Side-chain replacements in an antibody Fv modelled against a Porphyromonas RNA-binding protein

A loop glutamate, approached by both antibody chains at once, was the most distinctive residue of the site examined here. It belonged to an RNA-binding protein from Porphyromonas, the target for a designed Fv made of a heavy chain (HC) and a light chain (LC) variable domain. All structures were computed models of the complex, and the binding outcomes were predicted from them rather than measured.

Target sequence: MQKRYPEKIGTVLKEWLEKEADFAEGVYQDKALQLFRKKMAPIAGHIKESSCRHNTLYVRMRSSAMAQMLRENKEQIMQSINEDLNYIAIEDIRIFN

Starting design: VH: EVQLVESGGGLVQPGGSLRLSCAASGYTISTYATNWVRQAPGKGLEWVGMILLDHGILRYNQKFKDRFTISVDKSKNTLYLQMNSLRAEDTAVYYCARALYKGIRSPLKYWGQGTLVTVSS VL: DIQMTQSPSSLSASVGDRVTITCRASKTIRRSLAWYQQKPGKAPKLLIYSASSLQSGVPSRFSGSGSGTDFTLTISSLQPEDFATYYCQQYRGKVWTFGQGTKVEIK

Structure prediction before any mutation:
Amino acid sequence: MQKRYPEKIGTVLKEWLEKEADFAEGVYQDKALQLFRKKMAPIAGHIKESSCRHNTLYVRMRSSAMAQMLRENKEQIMQSINEDLNYIAIEDIRIFN
Amino acid sequence: EVQLVESGGGLVQPGGSLRLSCAASGYTISTYATNWVRQAPGKGLEWVGMILLDHGILRYNQKFKDRFTISVDKSKNTLYLQMNSLRAEDTAVYYCARALYKGIRSPLKYWGQGTLVTVSS
Amino acid sequence: DIQMTQSPSSLSASVGDRVTITCRASKTIRRSLAWYQQKPGKAPKLLIYSASSLQSGVPSRFSGSGSGTDFTLTISSLQPEDFATYYCQQYRGKVWTFGQGTKVEIK
């Protein structure tokens, strides 16, 4: 007689824990996007759109000058966001115009 | 203010067992990923494993999984490494190290000074 | 597991030189890459994380670049205190791995 109940129960718990970890990543990426938008509020008119996925902020700027200014400051912005969150939510900022 | 202090290293014969301790202060050990990393004399760094207790995460370098066990005593704020069936190649300095930020996907910012384990006849 | 390969294994350079160390991952790690400095008898020190983010208190002559599988640590003007061994480490996979190290010797 072969019993698989402990393996099936352990597998379900492991899958639940992994799903909760994936959900936490999504929550932090959403928080990072919200923080980015809040920190960039003074220049919001220059931002055409922004999104976050795969630990990367994607930002489309309305002008080349503003895009270059953002590129020159992306490390500082990224570190500020992650420090506020106490979590590495963002590993890159990709900037388009 | 974050500090990690390893202890429990020493001389042990092949086939023996040893338990290392890592006393943590300045944070609650269950809230961050805390790792064991070892370094054999003249060699590079080798990740042994880690625990993030509040998320129920326990991971090992597969090389050690059948001989080494990582655990935490929350009341003592202390990480342990139980090493069994020790071999000469387990001779190394063993460091504990804490993640920079919360979550598992984080580099190691805070390190202890290490404890030496010597496995020799 | 994700293997990390550093190059070169060792190098000698003079004070003021630009030094470049490379690290290659066997699978993409996006930007989940750290660089550590270790001096003899000391614990490793975190220099860079997320491929390019400079850790607090680390001199600006250190910089990192890369994403995916190929990464570079650069020391723009080598100083006497930069004599050390440097390690890359990935933290994207289920298990973490270090490169084998690069020893930087000052002439």
């Amino acid at each position: 007689m072969q019993k698989r109940y402990p393996e099936k129960i352990g597998t379900v718990l492991k899958e639940w824990l992994e799903k909760e970890a994936d959900f936490a990543e999504g929550v932090y990426q959403d928080k990072a996007l919200q923080l980015f938008r809040k920190k960039m509020a003074p220049i919001a008119g220059h931002i055409k759109e922004s999104s976050c996925r795969h630990n990367t902020l994607y930002v489309r700027m309305r002008s080349s000058a503003m895009a270059q200014m953002l590129r020159e400051n992306k490390e500082q912005i990224m570190q500020s966001i992650n420090e506020d969150l106490n979590y590495i939510a963002i590993e890159d900022i990709r900037i388009f115009n | 203010e974050v500090q990690l202090v390893e202890s429990g290293g020493g001389l042990v014969q092949p086939g023996g067992s040893l338990r290392l301790s890592c006393a943590a202060s300045g944070y609650t050990i269950s809230t961050y990923a805390t790792n064991w990393v070892r370094q054999a004399p003249g060699k590079g760094l080798e990740w042994v494993g880690m625990i993030l207790l509040d998320h129920g995460i326990l991971r090992y370098n597969q090389k050690f999984k059948d001989r080494f066990t990582i655990s935490v005593d929350k009341s003592k704020n202390t990480l342990y490494l139980q090493m069994n069936s020790l071999r000469a190649e387990d001779t190394a300095v063993y460091y504990c190290a804490r993640a920079l930020y919360k979550g598992i996907r984080s580099p190691l910012k805070y390190w202890g000074q290490g404890t030496l384990v010597t496995v020799s006849s | 597991d994700i293997q990390m390969t550093q190059s070169p294994s060792s190098l000698s350079a003079s004070v003021g030189d630009r030094v470049t160390i490379t690290c290659r991952a066997s699978k993409t790690i996006r930007r989940s890459l750290a660089w550590y400095q270790q001096k003899p008898g000391k614990a490793p020190k975190l220099l860079i994380y997320s491929a390019s983010s400079l850790q607090s208190g680390v001199p600006s002559r250190f910089s990192g670049s890369g994403s995916g599988t190929d990464f570079t640590l650069t020391i723009s003007s080598l100083q006497p205190e930069d004599f050390a061994t440097y390690y890359c480490q990935q933290y994207r996979g289920k298990v973490w791995t270090f490169g084998q190290g690069t020893k930087v010797e000052i002439k």

Residues were numbered sequentially along each chain, without an antibody numbering scheme. Binder residues carry the prefix HC or LC, and those without a prefix belong to the target.

In the starting model the glutamate, E91, formed salt bridges with HC R105 and LC R92, accepted a hydrogen bond from LC S32, and lay against LC R31 and LC S50. Nearby, HC Y101 rested on E83, N86, Y87 and I88, while HC K102 paired its backbone with that of N86. Serines in CDR-L2 met the helix bearing E75 and Q79. Each step applied one or more replacements, chosen by a script, to the reference, meaning the best design up to that point.

Step 1. HC H55->K was predicted to leave binding about the same, and the starting design remained the reference. The histidine, in CDR-H2, only grazed L17, as did the lysine. The salt bridge from HC R105 to E25 disappeared without evident cost.

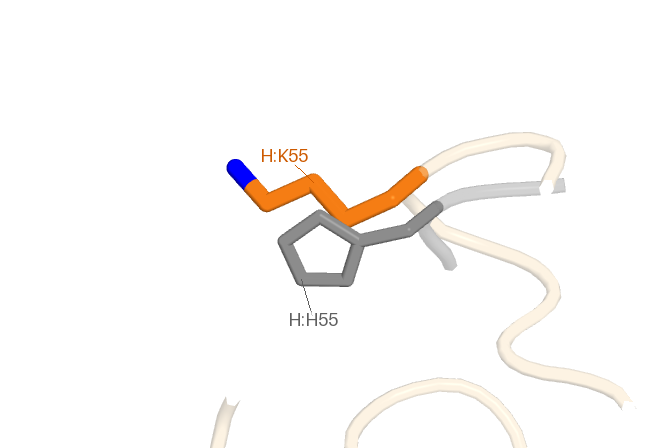
HC H55->K is shown with no target residue near enough to draw; close-ups have the old side chain in gray, the new one in orange and any target residues in blue. Only one of the repeated predictions is pictured each time, with dashes for its possible hydrogen bonds; a bond that most other predictions lack is treated as absent in the text.

Step 2. With HC L100->G, the design was expected to be neither a stronger nor a weaker binder, and the replacement was dropped. Leucine and glycine alike made only marginal contact with N86, suggesting that this CDR-H3 side chain contributed little to the interface. New hydrogen bonds from HC Y101 to E83 and from the backbone of LC L54 to Q79 brought no net benefit.

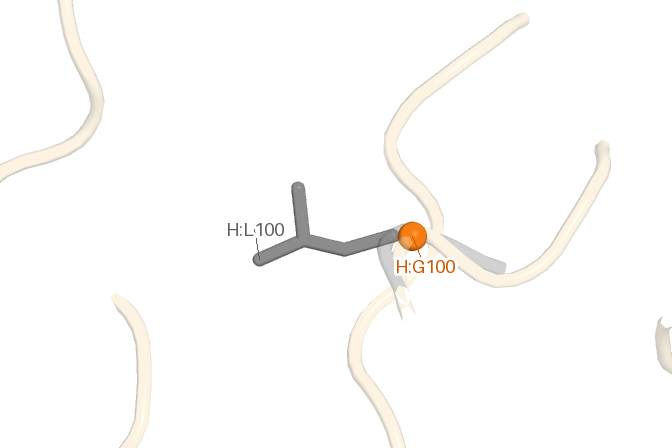
HC L100->G is shown with no target residue within drawing distance.

Step 3. The combination HC G56->S/HC Y101->H/LC Y49->R/LC S52->N was predicted to diminish binding greatly and was discarded. HC H101 hydrogen-bonded to N86 and touched I88, but covered less of the target than the tyrosine had. LC R49, in the framework, exchanged packing against I88 for a salt bridge with E83, LC N52 lost the serine's hydrogen bond to E75, and HC S56 only brushed L17 and F23. The Fv also shifted, bringing CDR-H2 against L17 and A24 while LC R31 lost its hold on E91 and D92. The damage could not be assigned to any one replacement.

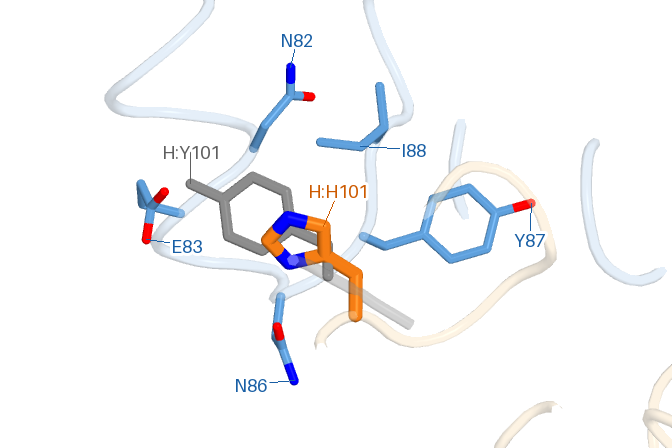
HC Y101->H is shown with target residues N82, E83, N86, Y87 and I88.

Step 4. HC Y101->R/HC G103->K/HC R105->L/LC L54->S made the design far less likely to bind, by the model, and was not kept. The Fv could not be placed reliably, so its new contacts were unknown. In the reference, HC Y101 had covered the surface around Y87, and HC R105 had bridged E25 and E91 while donating a hydrogen bond to the backbone of I88, polar interactions that a leucine side chain cannot make. HC G103 and LC L54 had scarcely reached the target. Losing the tyrosine or the arginine was a plausible cause, although this step isolated neither.

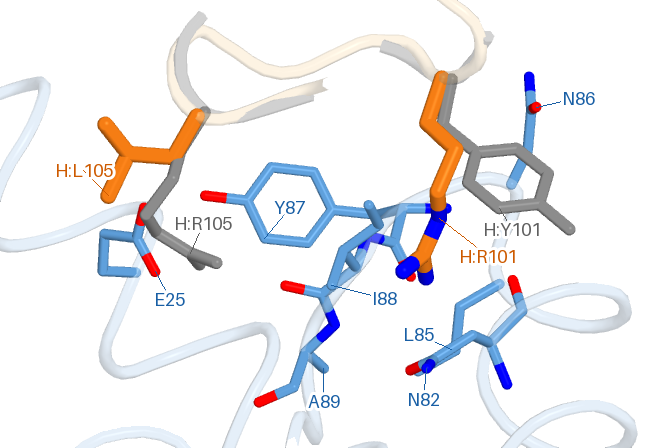
HC Y101->R/HC R105->L is shown laid onto the reference pose, with target residues including E25, N86, Y87 and I88.

Step 5. HC G56->D was predicted neither to stabilize nor to destabilize the complex, so the reference stood. The aspartate lay against L17, which the glycine had hardly reached, and the LC L54 backbone again bonded to Q79. A carboxylate is a poor partner for leucine, which may be why the closer contact brought no advantage.

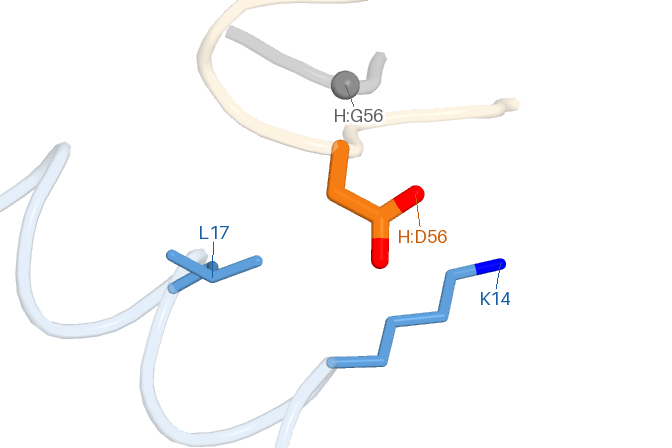
HC G56->D is shown with target residues K14 and L17.

Step 6. The single replacement HC Y101->W was predicted to destabilize the complex severely and was rejected. Where the tyrosine had fitted against E83, N86, Y87 and I88, the tryptophan variant gave no trustworthy arrangement on the target. Aromatic character alone was evidently insufficient, and the larger indole may not have fitted the available space.

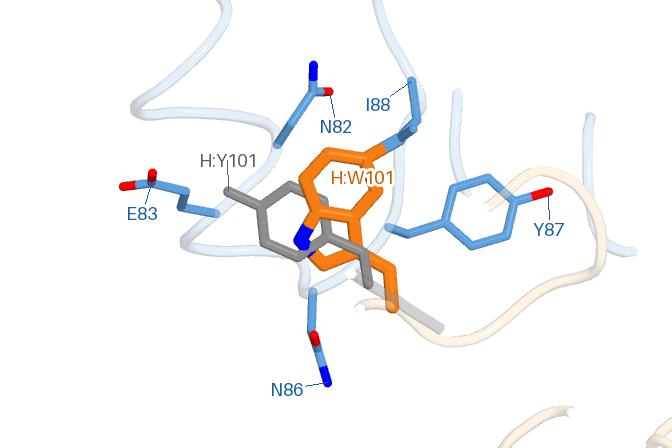
HC Y101->W is shown with target residues N82, E83, N86, Y87 and I88.

Step 7. The variant carrying LC L54->Y was predicted to bind worse and was set aside. The leucine, in CDR-L2, had only skimmed Q79. The tyrosine hydrogen-bonded to it, but through the backbone, an interaction already seen without benefit in steps 2 and 5. Meanwhile LC S53 stopped packing against Q79, so the bulkier ring may have disturbed how this loop sat on the helix.

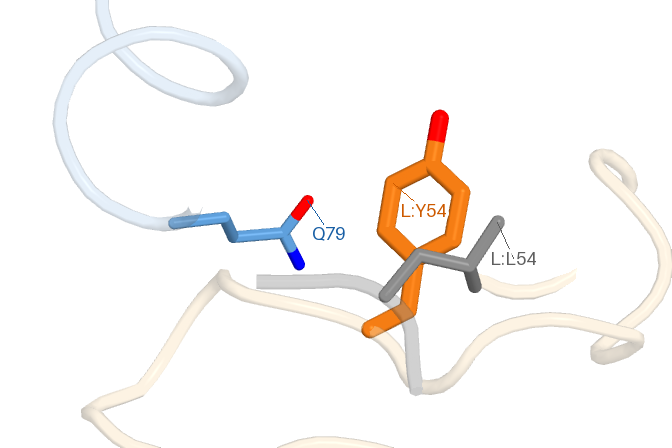
LC L54->Y is shown with target residue Q79.

Step 8. HC S106->N was predicted to boost binding, and this design became the reference. Neither serine nor asparagine had more than a glancing contact with I88, but the adjacent HC P107 now settled against it. The benefit was therefore probably indirect, perhaps an adjustment of CDR-H3 that brought the nonpolar proline ring onto the isoleucine.

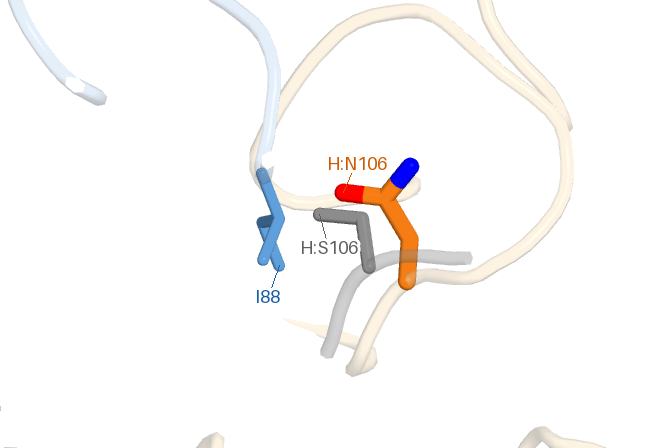
HC S106->N is shown with target residue I88.

Step 9. HC Y32->L made no appreciable difference to predicted binding and was not carried forward. The CDR-H1 tyrosine had hydrogen-bonded to N86, whereas the leucine made no lasting contact. HC K102 gained a hydrogen bond to Y28 of the target and packing against N86, which may have offset the loss.

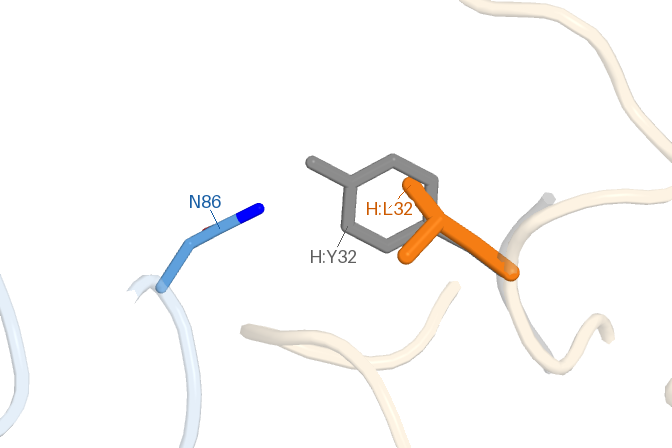
HC Y32->L is shown with target residue N86.

Step 10. With LC R30->Y the design was expected to be a stronger binder, and it took over as the reference. The CDR-L1 arginine had been at the fringe of H54 and N55, while the tyrosine packed against H54, a suitable partner for an aromatic ring. The Fv moved as well: HC I57 came against E18, HC R59 formed a salt bridge with it, and HC R105 recovered the hydrogen bond to the I88 backbone seen in the starting model. LC R92 gave up its salt bridge to E91. The gain may thus have come from the reseating as much as from the ring itself.

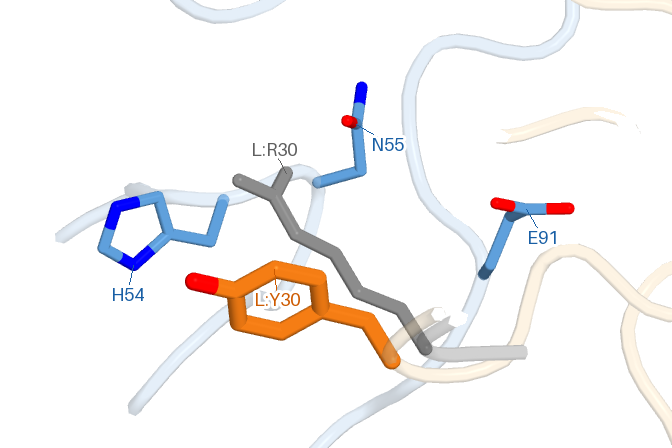
LC R30->Y is shown with target residues H54, N55 and E91.

Step 11. LC V95->A left the design about as likely to bind, by the model, and the valine was retained. Neither residue at this CDR-L3 position had a persistent contact with the target, consistent with the lack of effect.

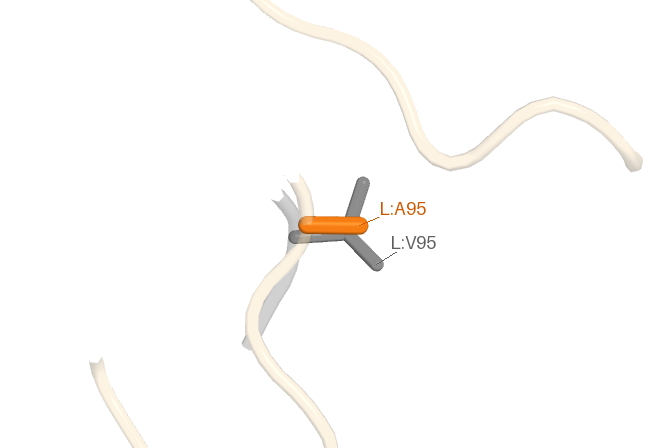
LC V95->A is shown with no target residue close enough to include.

Step 12. The design with HC T34->M/HC H55->K/HC I104->V/LC W96->F was predicted to bind better, and all four replacements entered the reference. The contacts did not explain this result. HC position 34 in CDR-H1 and LC position 96 in CDR-L3 had no stable contact before or after, HC K55 grazed L17 as the histidine had, and HC V104 lost the isoleucine's faint touch on A21. Altered packing within the Fv was one possibility. The lysine had been neutral alone in step 1, but none of the others was tested separately.

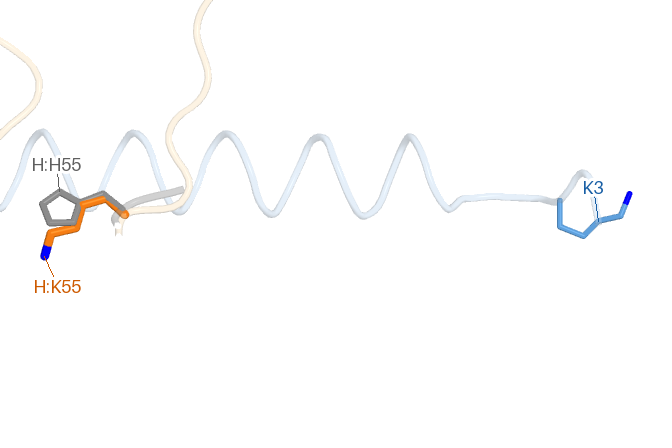
HC H55->K is shown with target residue K3.

Step 13. HC Y101->H, now made alone, was predicted to bind about as well as the reference, which kept its tyrosine. The histidine preserved the packing against E83, N86, Y87 and I88 and added a hydrogen bond to N86. This suggested that histidine alone had not caused the large loss in step 3, although the reference had changed in between.

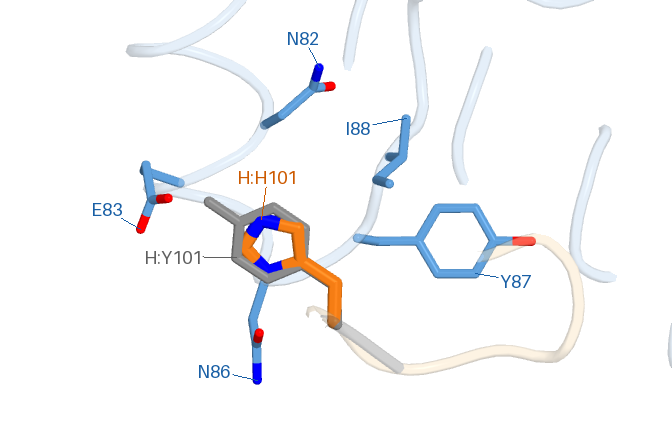
HC Y101->H is shown beside target residues N82, E83, N86, Y87 and I88.

Step 14. For HC Y101->N, predicted binding was again essentially unchanged, and the reference stood. The asparagine no longer lay against E83, but it contacted N86, Y87 and I88 and hydrogen-bonded to N86. Taken with histidine and tryptophan, this implied that the position needed no aromatic ring and accepted smaller polar side chains more readily than added bulk.

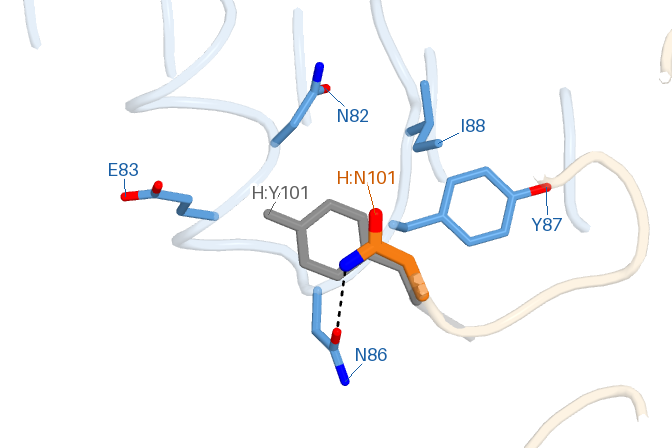
HC Y101->N is shown with target residues N82, E83, N86, Y87 and I88.

Step 15. LC Y49->L had little effect on the predicted stability of the complex and was not adopted. Leucine rested against I88 as tyrosine had, so nonpolar surface appeared sufficient at this framework position. The arginine in step 3 had lost that contact, though amid other replacements.

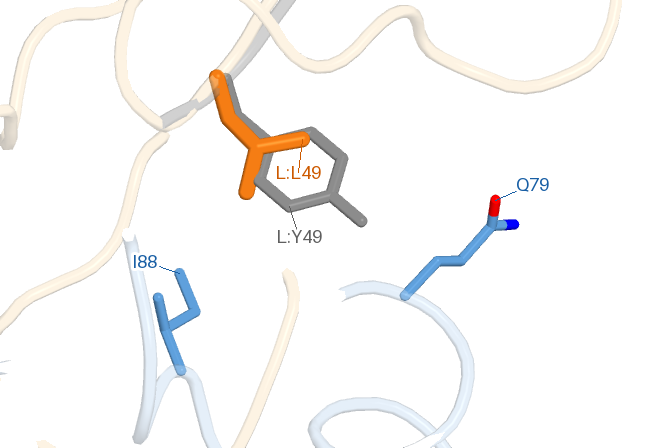
LC Y49->L is shown with target residues Q79 and I88.

Step 16. HC K55->Q was expected to give a binder of similar strength, and the lysine stayed. Glutamine brushed A21 as well as L17 without engaging either closely. The similar results for histidine, lysine and glutamine fitted a position at the rim of the interface.

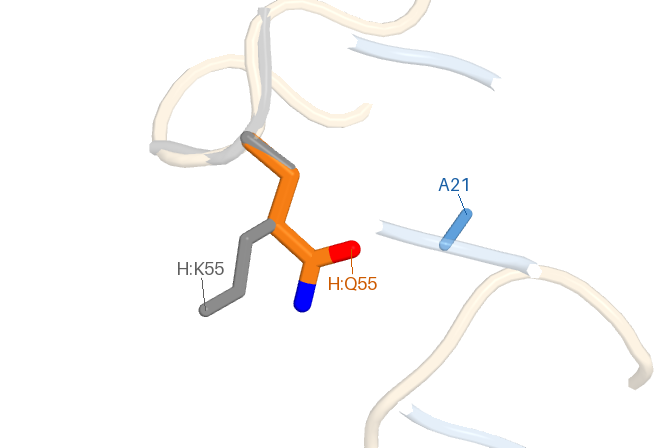
HC K55->Q is shown with target residue A21.

Step 17. HC K55->Q/HC I57->L/LC Y30->R/LC F96->W was predicted to diminish binding and was rejected. HC L57 lost the isoleucine's packing against L17 and E18, although LC R30 still lay against H54. The salt bridges from HC R59 to E18 and from LC R31 to D92 disappeared, as did the hydrogen bond from LC S50 to E91. In return, LC R92 regained its bridge to E91 and HC Y101 reached N82. The pattern partly reversed step 10, making the looser contact around E18 a plausible cause, but no single replacement could be held responsible.

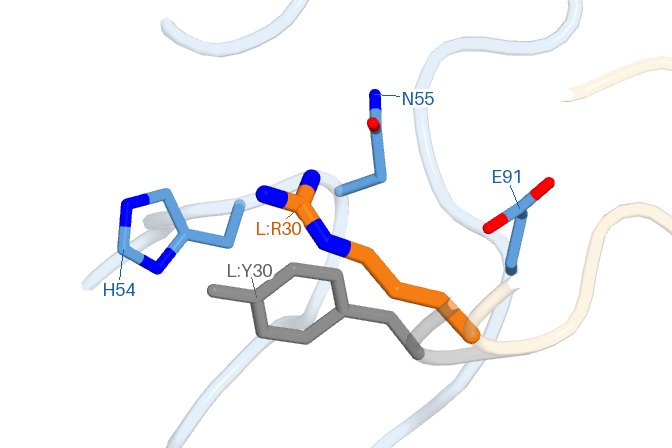
LC Y30->R is shown with target residues H54, N55 and E91.

The best design overall was that of step 12, which was predicted to bind far better than the starting Fv and had a confidently modelled interface. It carried HC T34->M/HC H55->K/HC I104->V/HC S106->N/LC R30->Y/LC W96->F.

Final design: VH: EVQLVESGGGLVQPGGSLRLSCAASGYTISTYAMNWVRQAPGKGLEWVGMILLDKGILRYNQKFKDRFTISVDKSKNTLYLQMNSLRAEDTAVYYCARALYKGVRNPLKYWGQGTLVTVSS VL: DIQMTQSPSSLSASVGDRVTITCRASKTIYRSLAWYQQKPGKAPKLLIYSASSLQSGVPSRFSGSGSGTDFTLTISSLQPEDFATYYCQQYRGKVFTFGQGTKVEIK

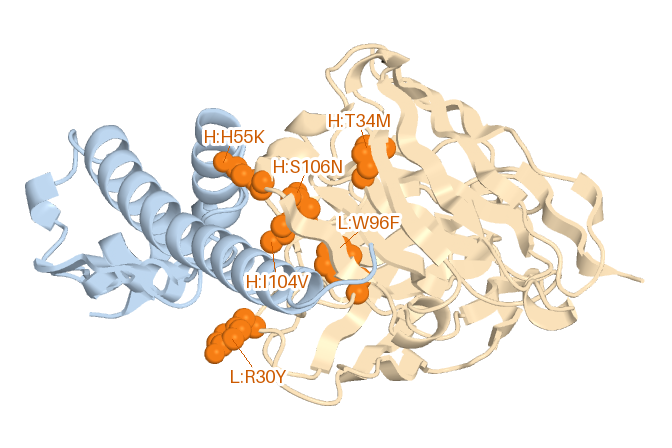
The whole final complex is shown with the target in pale blue, the binder in pale orange and the side chains that differ from the start as orange spheres.

Overall, the predictions favored a binder that met the target's acidic residues with arginines and hydroxyl groups. HC R105 bridged E25 and E91, LC R31 bridged E75 and D92, and HC R59 paired with E18. LC S32, LC S50 and LC Y91 hydrogen-bonded to E91, and LC S52 and LC S53 to E75. None of these binder residues was replaced alone, so their importance was inferred mainly from the modelled contacts.

Around N86, Y87 and I88, the models favored close packing without excess bulk: tyrosine, histidine or asparagine at HC 101, tyrosine or leucine at LC 49, and asparagine at HC 106 beside the proline that covered I88. At the edges of the site they preferred tyrosine over arginine at LC 30, facing H54, and the best design kept HC I57 against L17 and E18. HC positions 32, 55 and 100 and LC position 95 tolerated the single replacements tried, as did HC 56. The predictions argued against tryptophan at HC 101 and tyrosine at LC 54 and, less specifically, against combinations that removed HC R105 or loosened the contacts with E18, E75 and the stretch from I88 to D92.